# Reshaping a minibinder against a Bacteroidota ABC transporter ATPase

Target sequence: MIPTAYDKMPPDSRVWIYQSSRTFSEVECRELEDRLRDFLEQWVSHGAHLPAWAGVLHRRFIVLMVDQREAGPSGCSIDASVRFLKGLEARFGVALFDRMQFAWLEGEEVRTAPQEAFAEKFAQGELKPETPVFDNLVETKAELDRAWLKPLKESWHRRFVEVR

Starting binder sequence: MSAFEQAAAELRANGVGLSEELEVDNARLWEAYLRAYLREKGASDAEVDRRVEAGRPAMEEYLVIVYRKQLPRR

Predicted structure:
């Protein structure tokens, strides 16, 4: 069944997270969900549909998730997803491939800053060891569920604030 | 060839869309962000150059992980 429901995805499903340069509106999120569904209906590996889920989380992150138990996506499958995402960049006027903006949660709001500005915020006390940060390097559904949002002190982000 | 250059080469070898992922040159983006920030704070060109080179290894280690996550498995 494509798209597969989130709660039906195995815990070892492979995850990709694409962070938007801005927060999407509710209307934009609904359009994104429709476009993601359409993409998943066409998304194949070696001629077979990939068992997959996709969605928008925190109105800021586009997430793709694939059940790899039978077969994983090929290079061409990943290629198709990147082309689709570049189409979304053009449609919504956002960047989705900027990996150098570090994200944290402030109340309900996703905030971002580049590495050095992030480090300065930590030195000034605006960010704290307990600040929830988004670890976009999580690889599986299980990690997404349990460890995507974690304290700064428990994340790779801590390496970039220690030298202050 | 550095681990960073090797990871980028593996990404290119795995398909057209993976090479287009590399069109957003995150190493250049990081450098531009860092230079702009340091200049805003009044750093000299020499200090900016030194800070960029000092920070490059950690940035590249991070990007190796980012790029390898894009590769197909099995």
């Amino acid at each position: 069944m494509i798209p597969t429901a989130y709660d039906k995805m195995p815990p070892d499903s492979r995850v990709w997270i694409y962070q938007s340069s801005r927060t999407f509106s509710e209307v934009e999120c609904r359009e994104l969900e429709d476009r993601l569904r359409d993409f998943l209906e066409q998304w194949v590996s070696h001629g077979a549909h990939l068992p997959a889920w996709a969605g928008v989380l925190h109105r800021r992150f586009i997430v793709l998730m694939v059940d790899q138990r039978e077969a994983g996506p090929s290079g061409c499958s990943i290629d198709a997803s990147v082309r689709f995402l570049k189409g979304l960049e053009a449609r919504f006027g956002v960047a989705l491939f900027d990996r150098m903006q570090f994200a944290w949660l402030e109340g309900e709001e996703v905030r971002t800053a580049p590495q050095e500005a992030f480090a300065e915020k930590f030195a000034q006390g605006e960010l704290k060891p307990e600040t929830p940060v988004f670890d976009n390097l999580v690889e599986t559904k299980a990690e997404l569920d349990r460890a995507w949002l974690k304290p700064l002190k428990e994340s790779w982000h801590r390496r970039f604030v220690e030298v202050r | 060839m550095s681990a960073f250059e090797q990871a980028a080469a593996e990404l290119r070898a795995n398909g057209v869309g993976l090479s287009e992922e590399l069109e957003v040159d995150n190493a250049r983006l990081w450098e531009a962000y860092l230079r702009a920030y340091l200049r805003e704070k009044g750093a000299s060109d020499a200090e900016v150059d030194r800070r960029v080179e000092a920070g490059r290894p950690a940035m590249e280690e991070y990007l190796v992980i980012v790029y390898r996550k894009q590769l197909p498995r099995r």

The site on this ATPase centres on a loop running from Phe97 to Met100, which the 74-residue binder meets with its second and third helices. The second helix continues past target Gln115 to Glu120, while the third passes Trp156, Phe160 and Leu137, leaving the binder's tail near Arg14 and Glu139. Every structure and binding outcome here is computed; none has been measured.

## A58H and P72Y

With A58H and P72Y, predicted affinity falls steeply. Binder Ala58, in the third helix, only grazes target Phe160, and Pro72 in the tail just reaches Arg14. Both become bulky rings that may not fit, but the model cannot place this variant reliably, so the cause stays open.

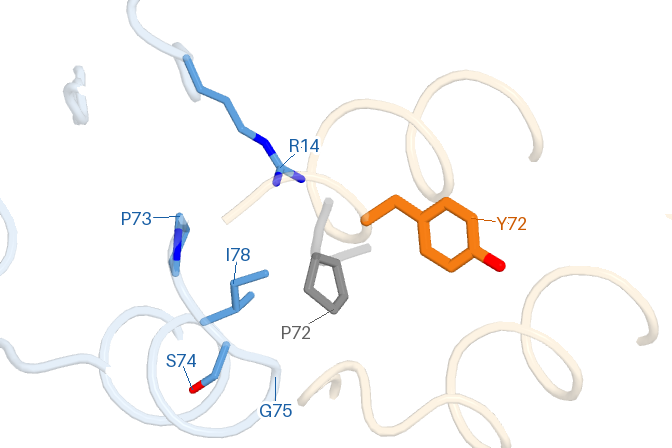
P72Y laid onto the earlier design's pose near target Arg14, Ser74 and Ile78, with the old side chain gray, the new one orange and target residues blue. The close-ups each come from a single predicted structure, whose polar contacts are dashed; some don't hold up in repeat predictions, and the text doesn't count them.

## V16A and R73P

V16A with R73P leaves predicted affinity essentially unchanged. Binder position 16, in a loop, skims target Asp79 either way. The new proline rests against the target's own Pro73, giving up a salt bridge to Glu139 but also removing a positive charge beside Arg14. Those effects may cancel.

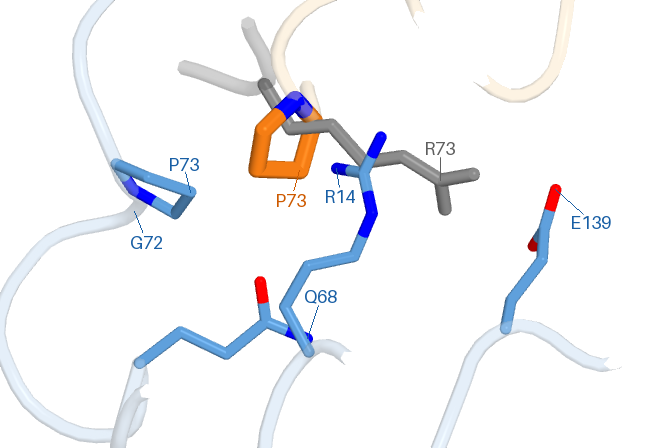
R73P with target Arg14, Pro73 and Glu139.

## Y62I and V66S

The variant carrying Y62I and V66S underperforms in silico. In the third helix, binder Tyr62 hydrogen-bonds to the target's Arg99 backbone and lies against Arg99, Met100, Leu137, Trp156 and Phe160. Isoleucine holds only Trp156 and Phe160, while Ser66 loses valine's snug contact with Arg99. Loosening both positions together plausibly accounts for the decline.

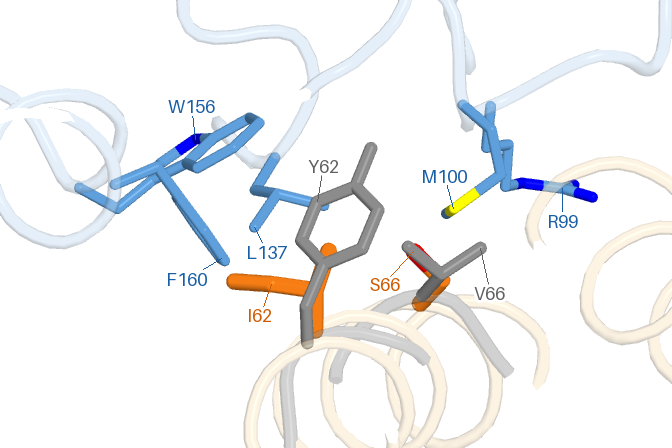
Y62I and V66S among target Arg99, Met100, Leu137, Trp156 and Phe160.

## L29K and A32R

Combining L29K with A32R raises predicted affinity, and this becomes the best design so far. Both sit in the second helix. Lys29 lies against target Asp98 as leucine did, and a positive side chain should suit that acidic neighbour, although no salt bridge appears. Position 32 makes no lasting contact before or after. Farther off, binder Val16 settles onto target Gly75 and Ile78, and the Leu18 backbone bonds to Asp79. Neither swap can be credited alone.

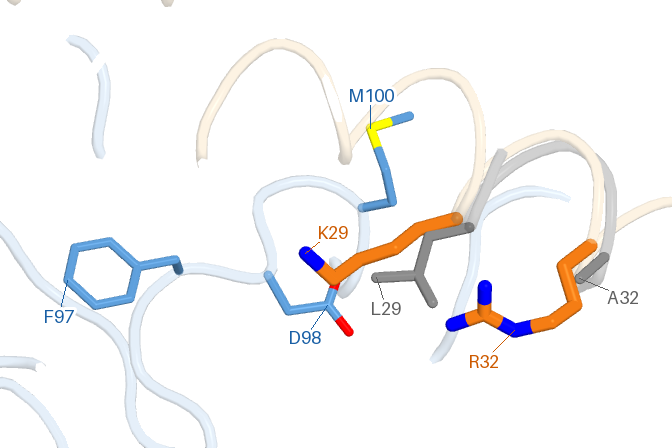
L29K and A32R near target Phe97, Asp98 and Met100.

## Q70D and L71Y

Q70D plus L71Y is computed to be strongly unfavorable. At the end of the third helix, binder Asp70 gains a salt bridge to target Arg99 and a backbone hydrogen bond to Trp16, where glutamine only hovered. However, Tyr71 lies against Ile78 and loses leucine's backbone bond to Arg14, and binder Val16 leaves Gly75 and Ile78. The larger ring may be crowding that patch.

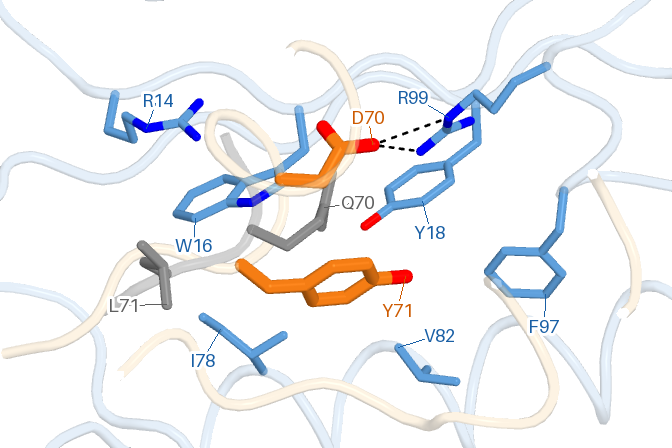
Q70D and L71Y with target Arg14, Trp16, Ile78 and Arg99.

## V16I and N26R

After V16I and N26R, the design is far less likely to bind, by the model. Ile16 keeps valine's contacts with target Gly75 and Ile78, so suspicion falls on position 26 in the second helix. There asparagine hydrogen-bonds to the backbone of target Phe97 and Arg99 and nestles against Arg99 and Met100. Arginine, probably too long for this spot, merely brushes the loop.

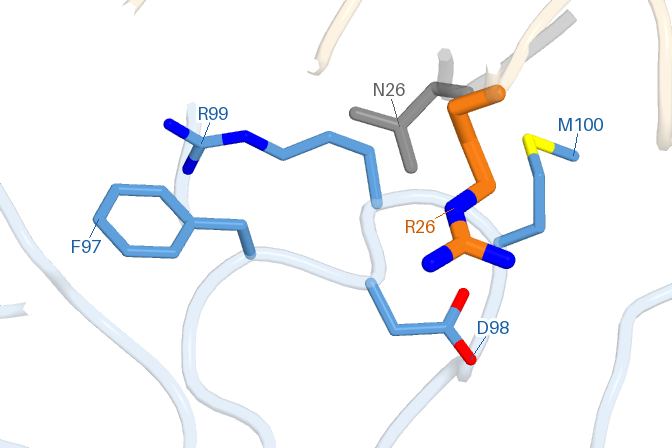
N26R beside target Phe97, Asp98, Arg99 and Met100.

## Y37N and Q70K

Y37N together with Q70K brings a large decrease in predicted affinity. Binder Tyr37, in the second helix, covers target Glu116, Ala117 and Glu120 and hydrogen-bonds to Glu120, a span asparagine is unlikely to match. Lys70 would put a positive charge near target Arg14 and Arg99. Both explanations are tentative, because no trustworthy binding arrangement emerges.

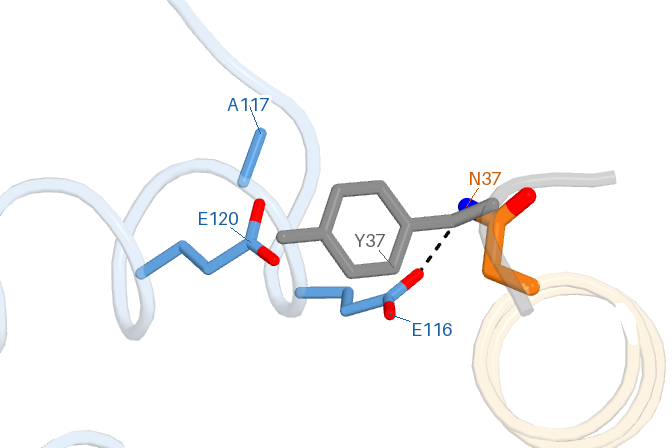
Y37N with target Glu116, Ala117 and Glu120.

## E61K and P72R

The E61K and P72R variant underperforms badly in silico. In the third helix, binder Glu61 forms a salt bridge with target Arg159, and lysine replaces that attraction with neighbouring positive charges. Arg72 finds a salt bridge to Glu139 but abandons proline's seat on Ser74 and Ile78, and binder Val16 loses its contacts too. Either swap could be costly.

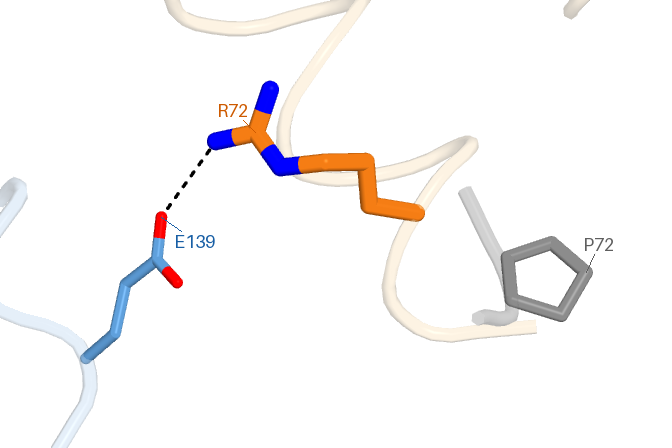
P72R near target Glu139, with the old binder laid onto the new pose.

## L22Q and R51H

Predicted affinity with L22Q and R51H decreases. Binder Leu22, early in the second helix, touches target Lys86 and Phe97, whereas the more polar glutamine keeps only Phe97. In the third helix, Arg51 pairs with target Glu116, but the shorter, mostly neutral histidine holds nothing steadily. Both losses may contribute.

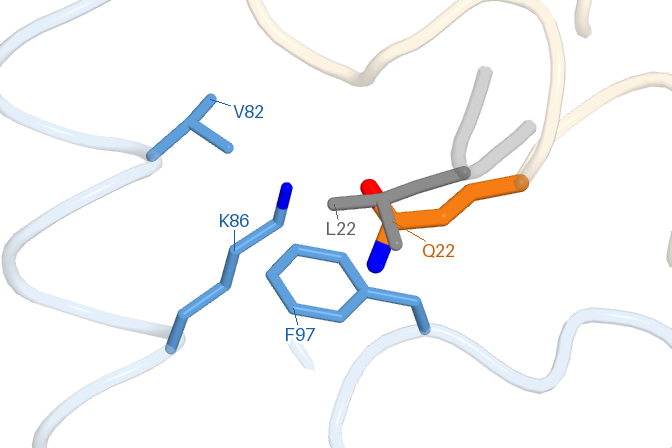
L22Q near target Val82, Lys86 and Phe97.

## Y33F and P72A

Y33F with P72A sends predicted affinity sharply down. Binder Tyr33, midway along the second helix, hydrogen-bonds to target Asp98 and leans on Asp98, Met100 and Pro114. Phenylalanine lacks only the hydroxyl, yet keeps none of this, and Ala72 lets go of Ser74 and Ile78. The whole binder shifts, so these losses could reflect the missing hydroxyl, a more flexible tail, or both.

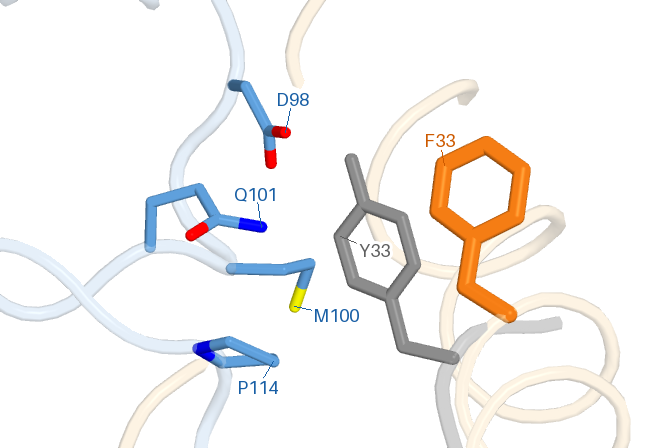
Y33F with target Asp98, Met100, Gln101 and Pro114.

## E23N and I65A

Pairing E23N with I65A is computed to be unfavorable. Binder Glu23, in the second helix, forms a salt bridge with target Arg99, while asparagine makes no stable contact. In the third helix, Ala65 still touches Leu137, with less hydrophobic surface than isoleucine. Binder Leu22 and Lys29 also slip off Lys86 and Asp98, so the cause is hard to localize.

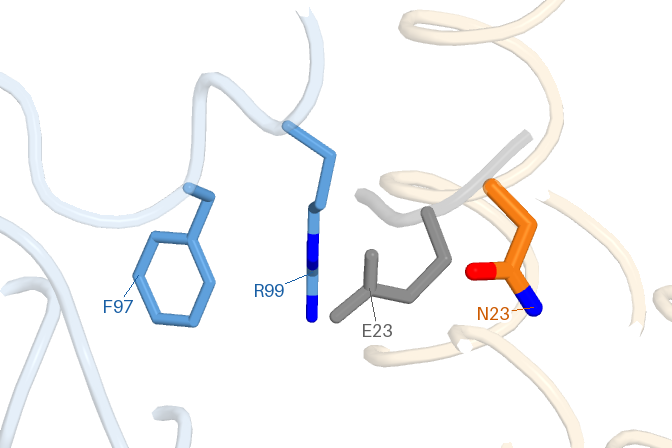
E23N near target Phe97 and Arg99.

## G17T and N26Q

With G17T and N26Q, the variant is much less likely to bind, by the model. Thr17, at the start of the second helix, keeps glycine's backbone bond to target Asp79 and adds a side-chain bond. Gln26 retains the bonds to the Phe97 and Arg99 backbone, trading Met100 contact for Asp98. These contacts do not explain so large a drop. Strain from lengthening the amide or replacing glycine is possible.

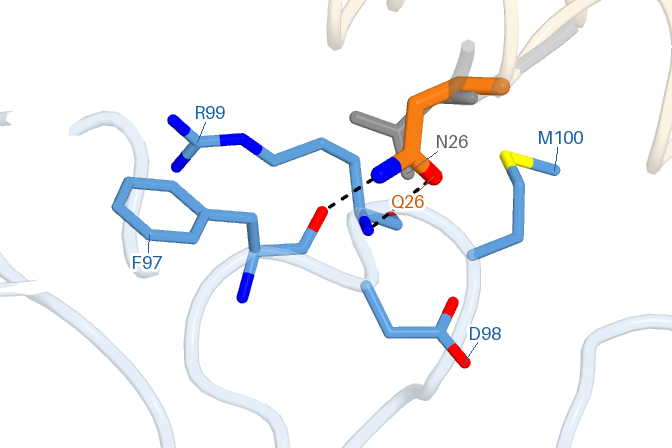
N26Q against target Phe97, Asp98, Arg99 and Met100.

## E23L and V66A

The variant with E23L and V66A outperforms the best design so far in silico and replaces it, retaining Lys29 and Arg32. Leu23 has no steady target contact, so the salt bridge to Arg99 is evidently dispensable and need not explain the earlier E23N result. Ala66 still touches Arg99. Nearby, binder Tyr67 now meets Arg99, Gln70 hydrogen-bonds to Trp16, and Leu22 moves from Lys86 to Val82. The smaller alanine may let the helix settle closer, though the swaps are not tested separately.

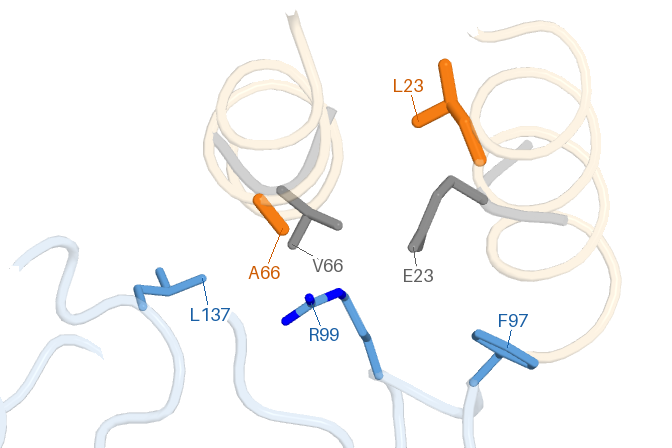
V66A and E23L near target Phe97, Arg99 and Leu137.

## Q70H and R73Y

Q70H and R73Y make little difference to predicted affinity. Binder Gln70 hydrogen-bonds to target Trp16 and Tyr18, and histidine instead rests against those rings and Ile78, apparently a fair exchange. Tyr73 loses both the Glu139 salt bridge and the like-charge pairing with Arg14, much as proline did. Neither swap is kept.

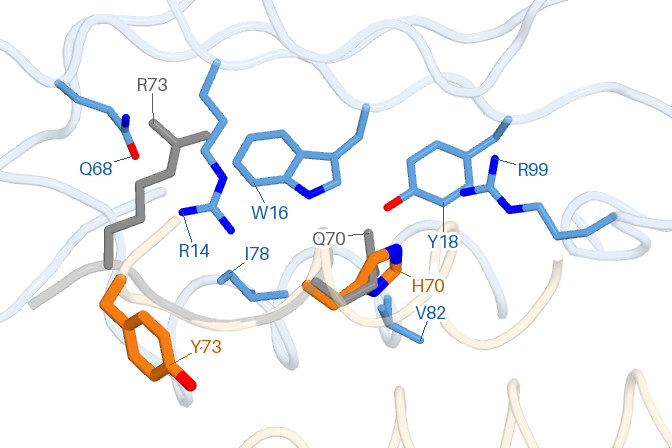
Q70H and R73Y with target Arg14, Trp16, Tyr18 and Ile78.

## L22E and N26L

On introducing L22E and N26L, predicted affinity falls a long way. Binder Glu22 gains a salt bridge to target Lys86 but surrenders leucine's hydrophobic contacts with Val82 and Phe97. Leu26 has no amide to bond with the Phe97 and Arg99 backbone and scarcely reaches Met100. The new charge pair seems poor compensation.

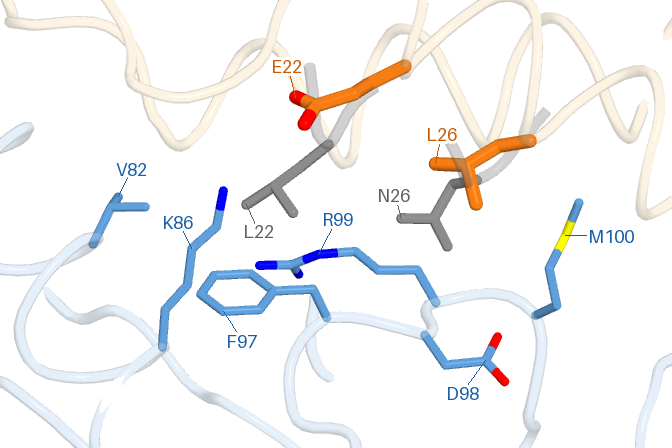
N26L and L22E with target Val82, Lys86, Phe97 and Arg99.

## L34F and Y62Q

L34F with Y62Q performs about level in silico and is not carried forward. Binder Phe34 contacts target Glu116 as leucine did. Gln62 keeps Met100, Trp156 and Phe160 but loses Arg99, Phe102 and Leu137. Binder Tyr33 also releases Asp98, while Asn26 exchanges its Phe97 bond for one to Asp98 and Met59 reaches Met100. This rearrangement may compensate, and it suggests that Tyr62 is replaceable despite its broad footprint.

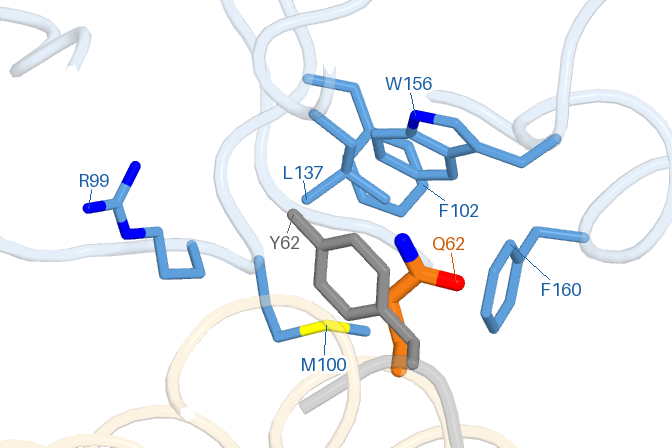
Y62Q among target Arg99, Met100, Leu137, Trp156 and Phe160.

## What this target wants from a binder

The best design overall carries E23L, L29K, A32R and V66A. It far outperforms the start in silico, with a confidently modelled interface.

Final binder sequence: MSAFEQAAAELRANGVGLSEELLVDNARKWERYLRAYLREKGASDAEVDRRVEAGRPAMEEYLVIAYRKQLPRR

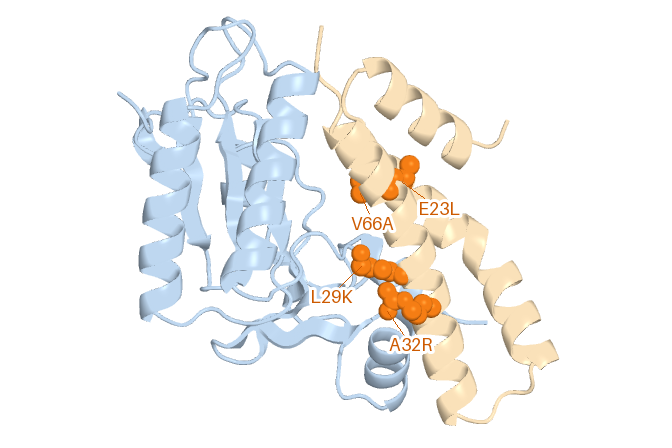
The whole final complex, with the target pale blue, the binder pale orange and side chains that differ from the start as orange spheres.

The predictions favor a close fit around the target's Phe97 to Met100 loop. That means a short amide at binder position 26, tyrosine at 33, and lysine at 29 beside Asp98, accompanied by Arg32. Alanine at 66 does well alongside Leu23. Position 62 covers Met100, Trp156 and Phe160, with tyrosine or, in one pairing, glutamine.

Around that centre, the models favor hydrophobic Val16, Leu22 and Pro72 against the target surface from Ser74 to Val82, and Tyr37 over Glu116 and Glu120. Binder Arg51 and Glu61 supply charges opposite to target Glu116 and Arg159. Position 70 accepts glutamine or histidine, and position 73 looks permissive.

The predictions argue against replacing Asn26 or Pro72, placing a charge at 70, making 22 polar, or reversing the charge at 61. Since every swap comes with a partner, these preferences remain inferences. Several variants gain a salt bridge and still fall in predicted affinity, so a new charge pair appears to be worth little if the surrounding fit is lost.